Interviewer: The target is UPF0102 protein EYQ05_04535, from Pseudomonadota: MDKRLCNSRYKRRPPGSHHWSEDIAAEFLQRQGLVLLVTNYRNRTGEIDLIMSDDQTLVFVEVKQRRDSQFGRPEESVDIAKQAKLRRTAASYLQRNDRLQSWTCRFDVVAITGSPHAPVCRWIQNAFH

The starting binder is: MVEKKVAEFADSEGFKYKLELIGKNEKKEVYYLYVYDDNGNLKASSFLFVNKEKKSLKASSGLSDELIEKFKEIVLSLQ

Predicted structure:
Amino acid sequence: MDKRLCNSRYKRRPPGSHHWSEDIAAEFLQRQGLVLLVTNYRNRTGEIDLIMSDDQTLVFVEVKQRRDSQFGRPEESVDIAKQAKLRRTAASYLQRNDRLQSWTCRFDVVAITGSPHAPVCRWIQNAFH
Amino acid sequence: MVEKKVAEFADSEGFKYKLELIGKNEKKEVYYLYVYDDNGNLKASSFLFVNKEKKSLKASSGLSDELIEKFKEIVLSLQ
């Protein structure tokens, strides 16, 4: 068993590792034609799981892992406090990337169920504004 | 920090605009613009990046030049 989970303020992860669902989401979105710009972007404001581009649209992606394959989508919504944090973190990213400030932006969710060997992805574009 | 509503207004077509300040420093501010139709449905949103030194505004969505100038006037007047 190669995976290790460490306790920390931020659910500590080894350097260079991501939760497997984030890797699956990035690969899924790349197959849809999106370009990966940044994984696991962080600053003091918060973190964004994936930052992608879709043509000249900048896509900020929240990856959500679900254990239950039943339909019903409470796990796919992003609560209001998290939405605000994601907007602030995205703003901070864009402050550092002046050329991207005129691009259209959107916030997407990728919900992943199943296992690393048999993942199921649901992609919700424009999950919130 | 919680986003703070700093302005709201409506145009003659019934669209409502709400601005929230997301972040600021000495030279730059970032606002988030929400655009609602006359039924209250959120139809669009945009970051507005303000450089106070250059007195410029960039939007992360395709706002008309007229709207950009209007928001620039509003945001710069909030000083």

Designer: None of these binders has been made or assayed, so all structures and outcomes are predictions.

Interviewer: What does Y32F do to the binder?

Designer: Predicted binding is much weaker. On strand 3, either ring rests against target R87 and H129, but phenylalanine lacks the hydroxyl that hydrogen-bonds to the H129 backbone, which probably explains the loss. The starting design stays as the template, the best design so far.

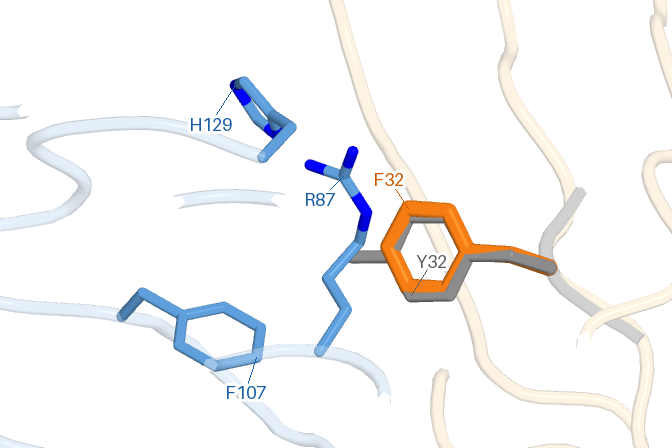
Y32F beside target R87, F107 and H129, with the old side chain gray, the new one orange and target residues blue. In every panel, a dashed line is a polar contact in that particular model; only those that persist from model to model count as bonds in the text.

Interviewer: And V30A, on the same strand?

Designer: It scores level with the template and is not kept. Alanine gives up most of valine's contact with target A91 and Q95, but binder F49 now reaches A91, perhaps compensating.

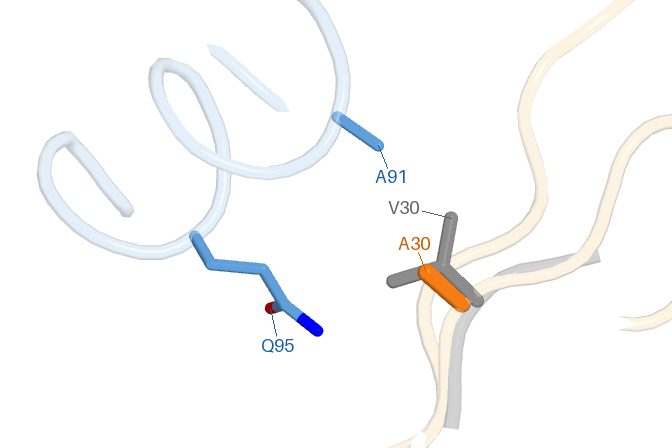
V30A with target A91 and Q95.

Interviewer: What about nearby K28Y?

Designer: Predicted affinity hardly moves, so lysine stays. Both side chains only graze target Q95.

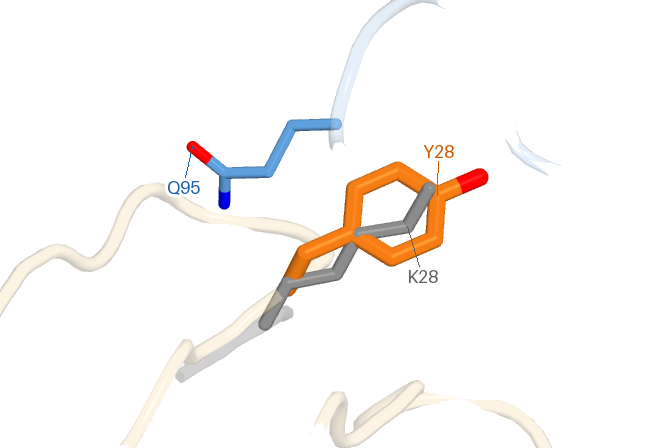
K28Y near target Q95.

Interviewer: How does E3D fare?

Designer: It is expected to bind about equally well, and is set aside. This loop glutamate touches target A84 and forms a salt bridge with R87. The shorter aspartate pairs with target R88 instead, apparently an even trade.

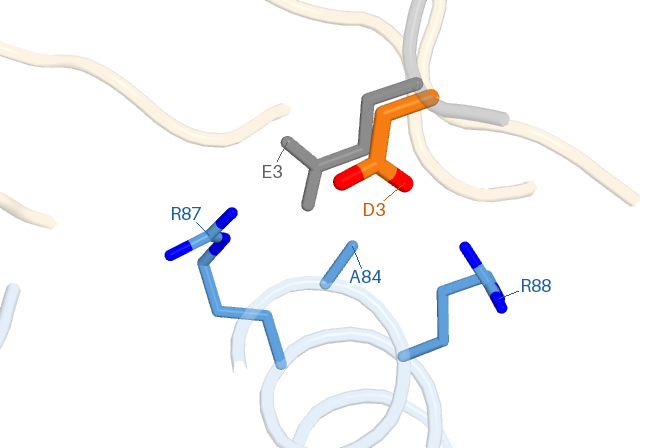
E3D with target A84, R87 and R88.

Interviewer: What happens with Y32M+A59P+I68L?

Designer: That variant scores below the template. Methionine loses tyrosine's contacts with target H129 and only brushes R87. Binder P59, on strand 5, settles against target S102, while L68, in the binder's helix, makes no lasting contact. Losing the tyrosine is a plausible cause, but the substitutions are not separated.

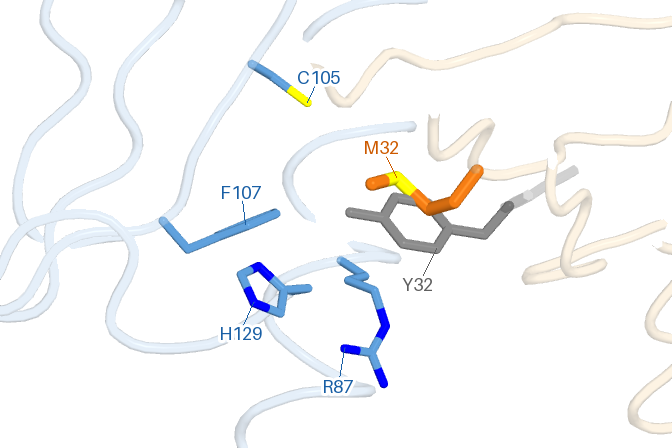
Y32M among target R87, C105, F107 and H129.

Interviewer: And F47I, on strand 4?

Designer: It brings a large predicted loss. Phenylalanine sits in a mostly nonpolar patch formed by the target's helical R87, A90, A91 and L94 and its strand residues C105 and F107. Branched isoleucine may fill that space poorly, though the variant cannot be placed reliably enough to tell.

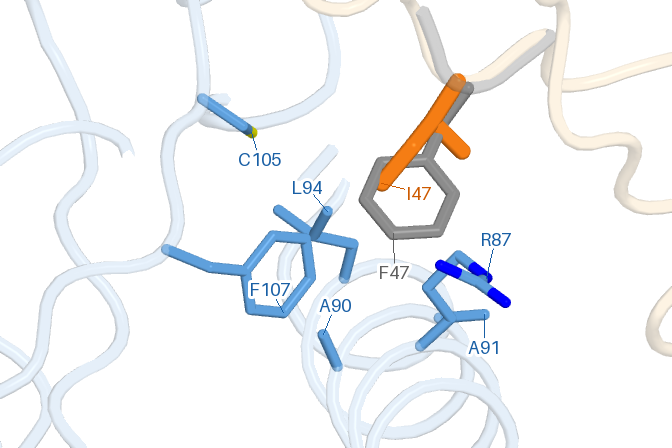
F47I overlaid on the template's pose, with target R87, A90, A91, L94, C105 and F107.

Interviewer: What about F47M?

Designer: It is expected to reduce affinity sharply. Methionine still meets target A90, A91 and L94, but not R87, C105 or F107, and binder S45 and K58 lose polar contacts. Hydrophobicity alone seems insufficient without the ring's shape.

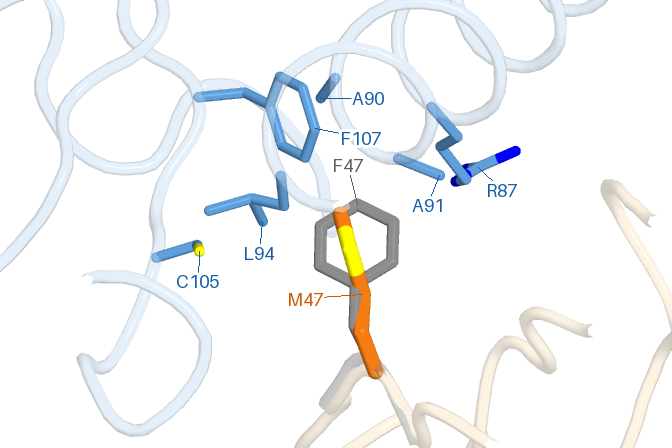
F47M amid target R87, A90, A91, L94, C105 and F107.

Interviewer: How does M1D+V2R+S60L compare?

Designer: Predicted binding is weaker. The binder's first two residues lose only a faint touch on target R88. In a binder loop, S60's backbone hydrogen bonds to target T104 and C105 give way to leucine resting on T104. Altered backbone pairing may contribute, though no substitution is isolated.

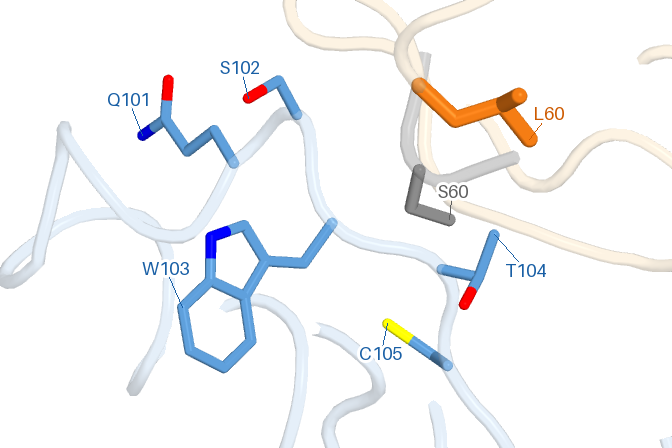
S60L alongside target Q101 through C105.

Interviewer: What does Y34W do?

Designer: It is expected to enhance affinity, and this variant becomes the template. On strand 3, tyrosine hydrogen-bonds to target R87, whereas tryptophan lies against R87 and H129 and hydrogen-bonds to the H129 backbone. Binder E20 also gains a salt bridge to R87, and binder S61 a backbone bond to target S102, although binder S45 lets go of H129. The indole probably suits this spot by combining a broad face with a hydrogen-bond donor.

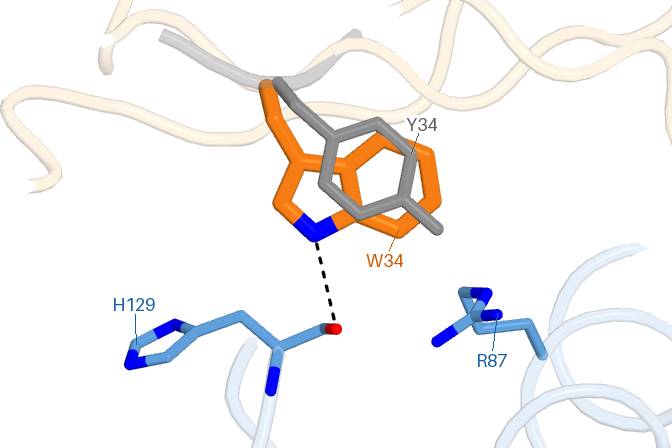
Y34W with target R87 and H129.

Interviewer: And S61T?

Designer: There is no clear predicted change, so serine stays. Threonine loses this loop position's hydrogen bonds to target S102 and T104, and the binder's E20 salt bridge goes too. The contacts don't explain why that costs so little.

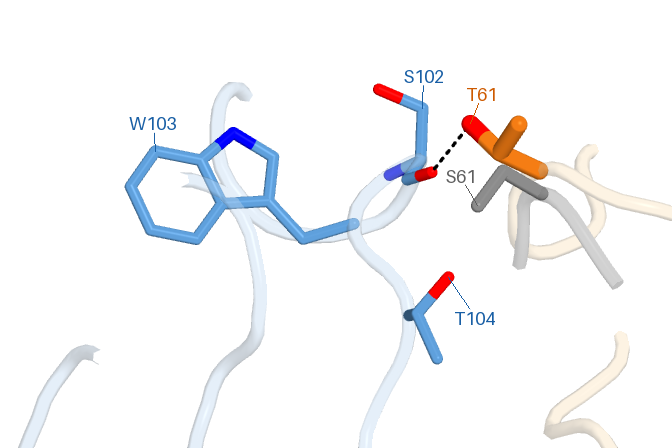
S61T beside target S102, W103 and T104.

Interviewer: What comes of K28L+V30Q+A59L?

Designer: It is expected to be a much weaker binder. L28 now leans on target Q95, glutamine trades valine's packing there for a hydrogen bond to the target's A91 backbone, and binder position 59 remains peripheral. A polar group at 30 may be costly to bury, but the contacts give no clear cause.

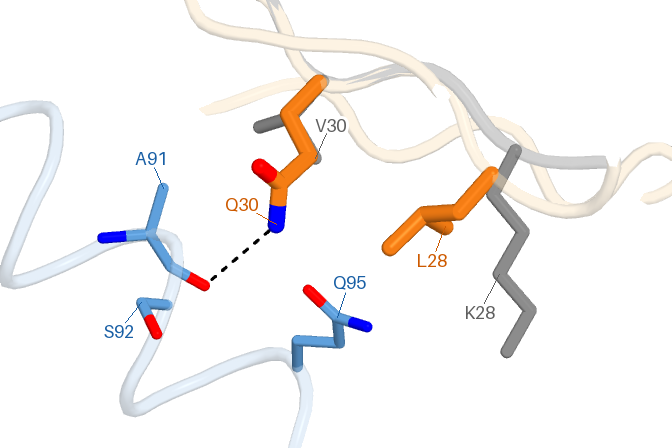
K28L+V30Q with target A91, S92 and Q95.

Interviewer: And E20D+F47D+K58Y?

Designer: It scores far below the template, with no trustworthy placement on the target. Aspartate at 47 would put a charge into the nonpolar patch, and the other substitutions alter the salt-bridge partners of target R87 and D98. Any of these could contribute.

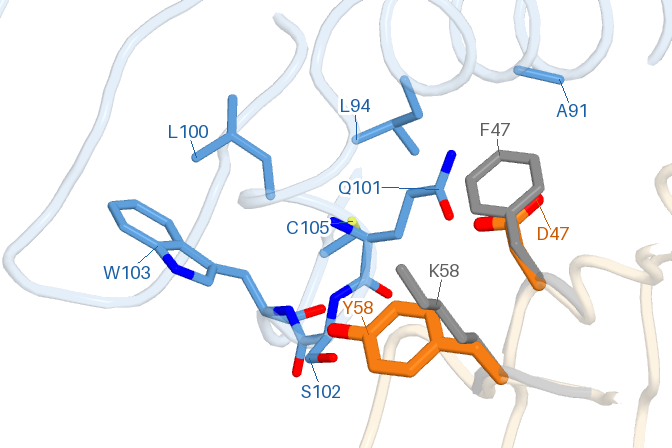
F47D+K58Y overlaid on the template's pose, near target A91, L94, Q101 and C105.

Interviewer: How about V30R+F47Y+K58Q?

Designer: The predicted loss is large, and the binding geometry is uncertain. Tyrosine might bury a hydroxyl in the nonpolar patch, arginine might crowd the target helix, and glutamine cannot form a salt bridge with target D98. Their separate effects are unknown.

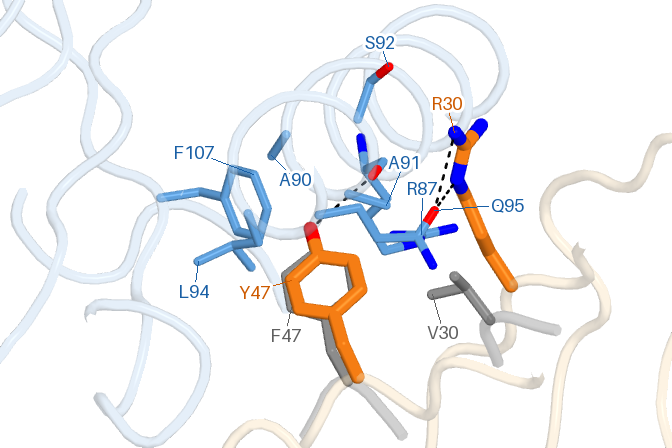
V30R+F47Y with target R87, A91, L94, Q95 and F107.

Interviewer: What does K4D do?

Designer: Predicted binding is stronger, so it joins the template. Neither residue at this loop position holds a steady target contact, and binder K58 loses its bridge to target D98, so the contacts don't explain the gain. A negative charge might better suit the region around target R88.

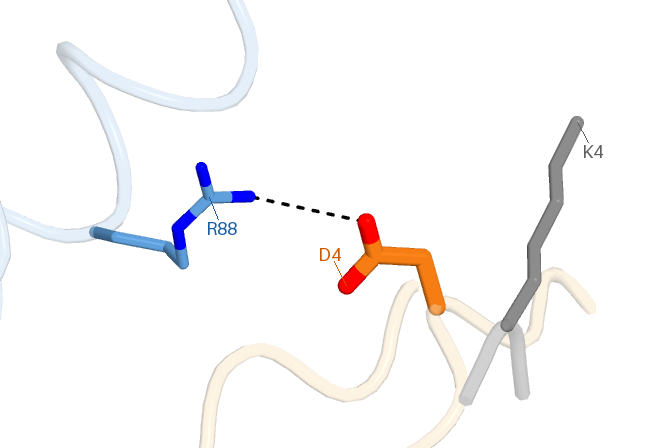
K4D and target R88.

Interviewer: And E20Y, on strand 2?

Designer: It is expected to reduce affinity. Glutamate's salt bridge to target R87 disappears, and tyrosine finds no stable partner. Binder E3 picks up R87, apparently without making up the difference, while binder S61 loses its backbone bond to target S102.

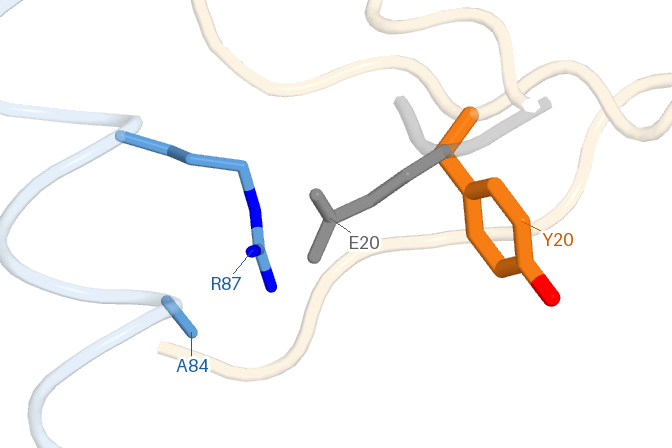
E20Y near target A84 and R87.

Interviewer: What happens with I22V+S61G+S77A?

Designer: It gives a predicted gain, and all three enter the template. On strand 2, valine keeps isoleucine's contacts with target R87, R88 and A91, while position 77 in the binder's helix stays off the interface. Glycine pairs its backbone with target W103 as well as S102, and binder K58 gains a hydrogen bond to target Q101. Glycine's flexibility may ease that pairing, but the credit belongs to the combination.

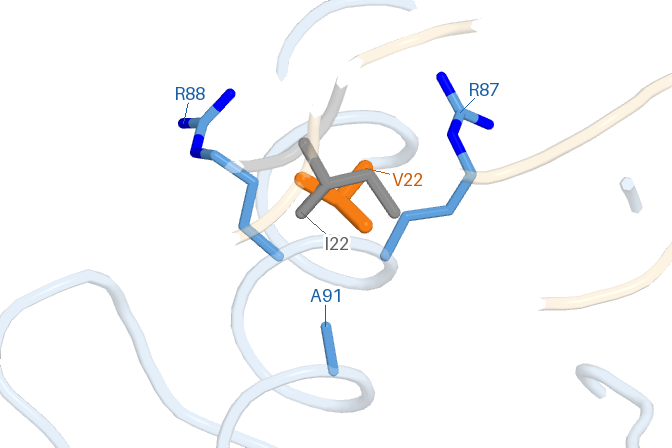
I22V with target R87, R88 and A91.

Interviewer: How does G23L+Y32S+F47W fare?

Designer: Predicted binding is far weaker. Tryptophan reaches more of the target, including its F60, and leucine meets target A91 and S92. But serine replaces tyrosine's packing against target R87, F107 and H129 with a hydrogen bond to R87, and binder E20 and V22 both lose that arginine. The added bulk may displace useful neighbors, or the missing tyrosine may dominate.

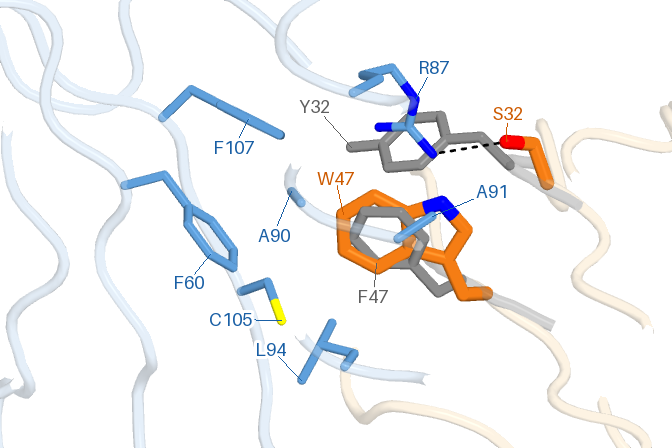
Y32S+F47W among target F60, R87, A91, L94 and F107.

Interviewer: What about G61H?

Designer: It scores below the template. Histidine keeps the backbone bond to target S102 but loses the one to W103, supporting the idea that glycine helps this loop fit.

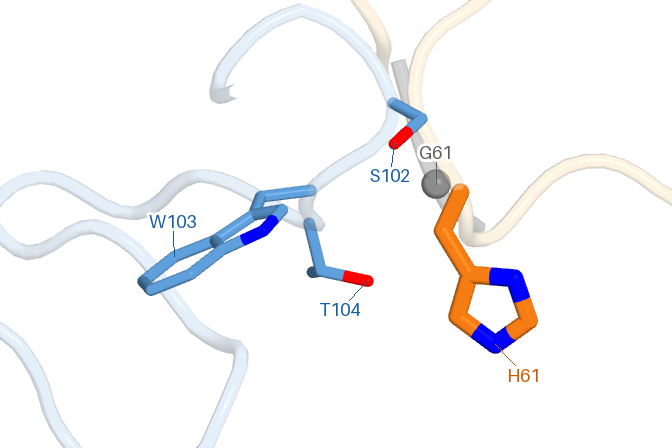
G61H beside target S102, W103 and T104.

Interviewer: And G23A?

Designer: Predicted affinity is essentially unchanged, so glycine stays. It has no steady target contact from strand 2, and the added methyl only skims target A91 and Q95.

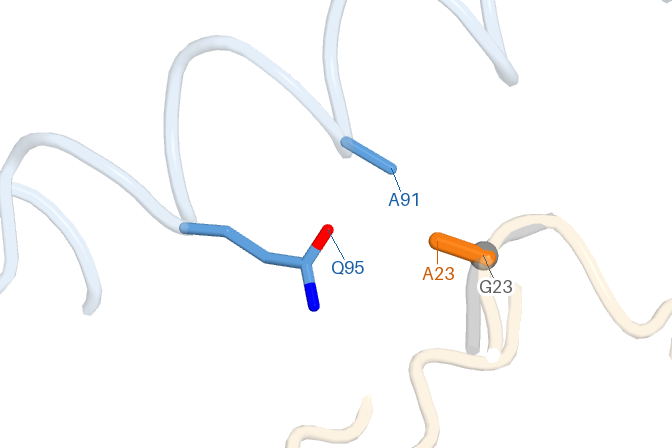
G23A near target A91 and Q95.

Interviewer: Which design comes out best overall?

Designer: The one carrying K4D+I22V+Y34W+S61G+S77A, which has a confidently modelled interface and is expected to be a much stronger binder than the start: MVEDKVAEFADSEGFKYKLELVGKNEKKEVYYLWVYDDNGNLKASSFLFVNKEKKSLKASGGLSDELIEKFKEIVLALQ

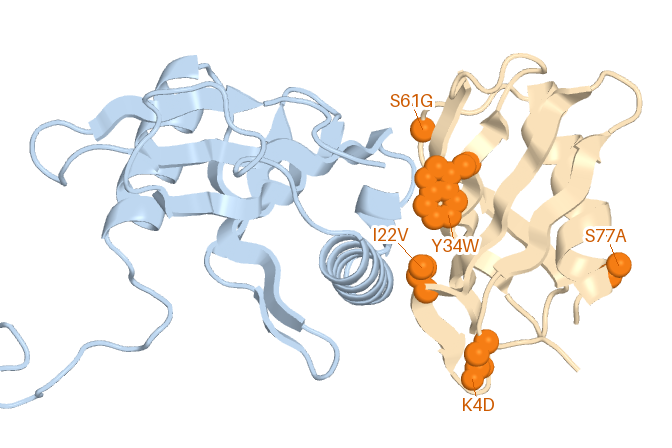
The final complex, with the target pale blue, the binder pale orange and side chains that differ from the start as orange spheres.

Interviewer: So what does this target want from a binder?

Designer: The predictions favor a sheet presenting well-fitted aromatic rings: phenylalanine at 47 against target A91, L94, C105 and F107, and tyrosine at 32 and tryptophan at 34 against target R87 and H129. Around them, binder V22, V30 and F49 supply nonpolar contact with the target's helical surface. Binder E20 and K58 offer opposite charges to target R87 and D98, and glycine at 61 pairs its backbone with target S102 and W103. Aspartate is preferred to lysine at binder position 4, for unclear reasons.

They argue against replacing binder F47 or Y32, even with close relatives, against trading E20's charge for a ring, and against histidine at 61. Extra contact alone is no assurance of stronger predicted binding, especially when established contacts are lost along the way.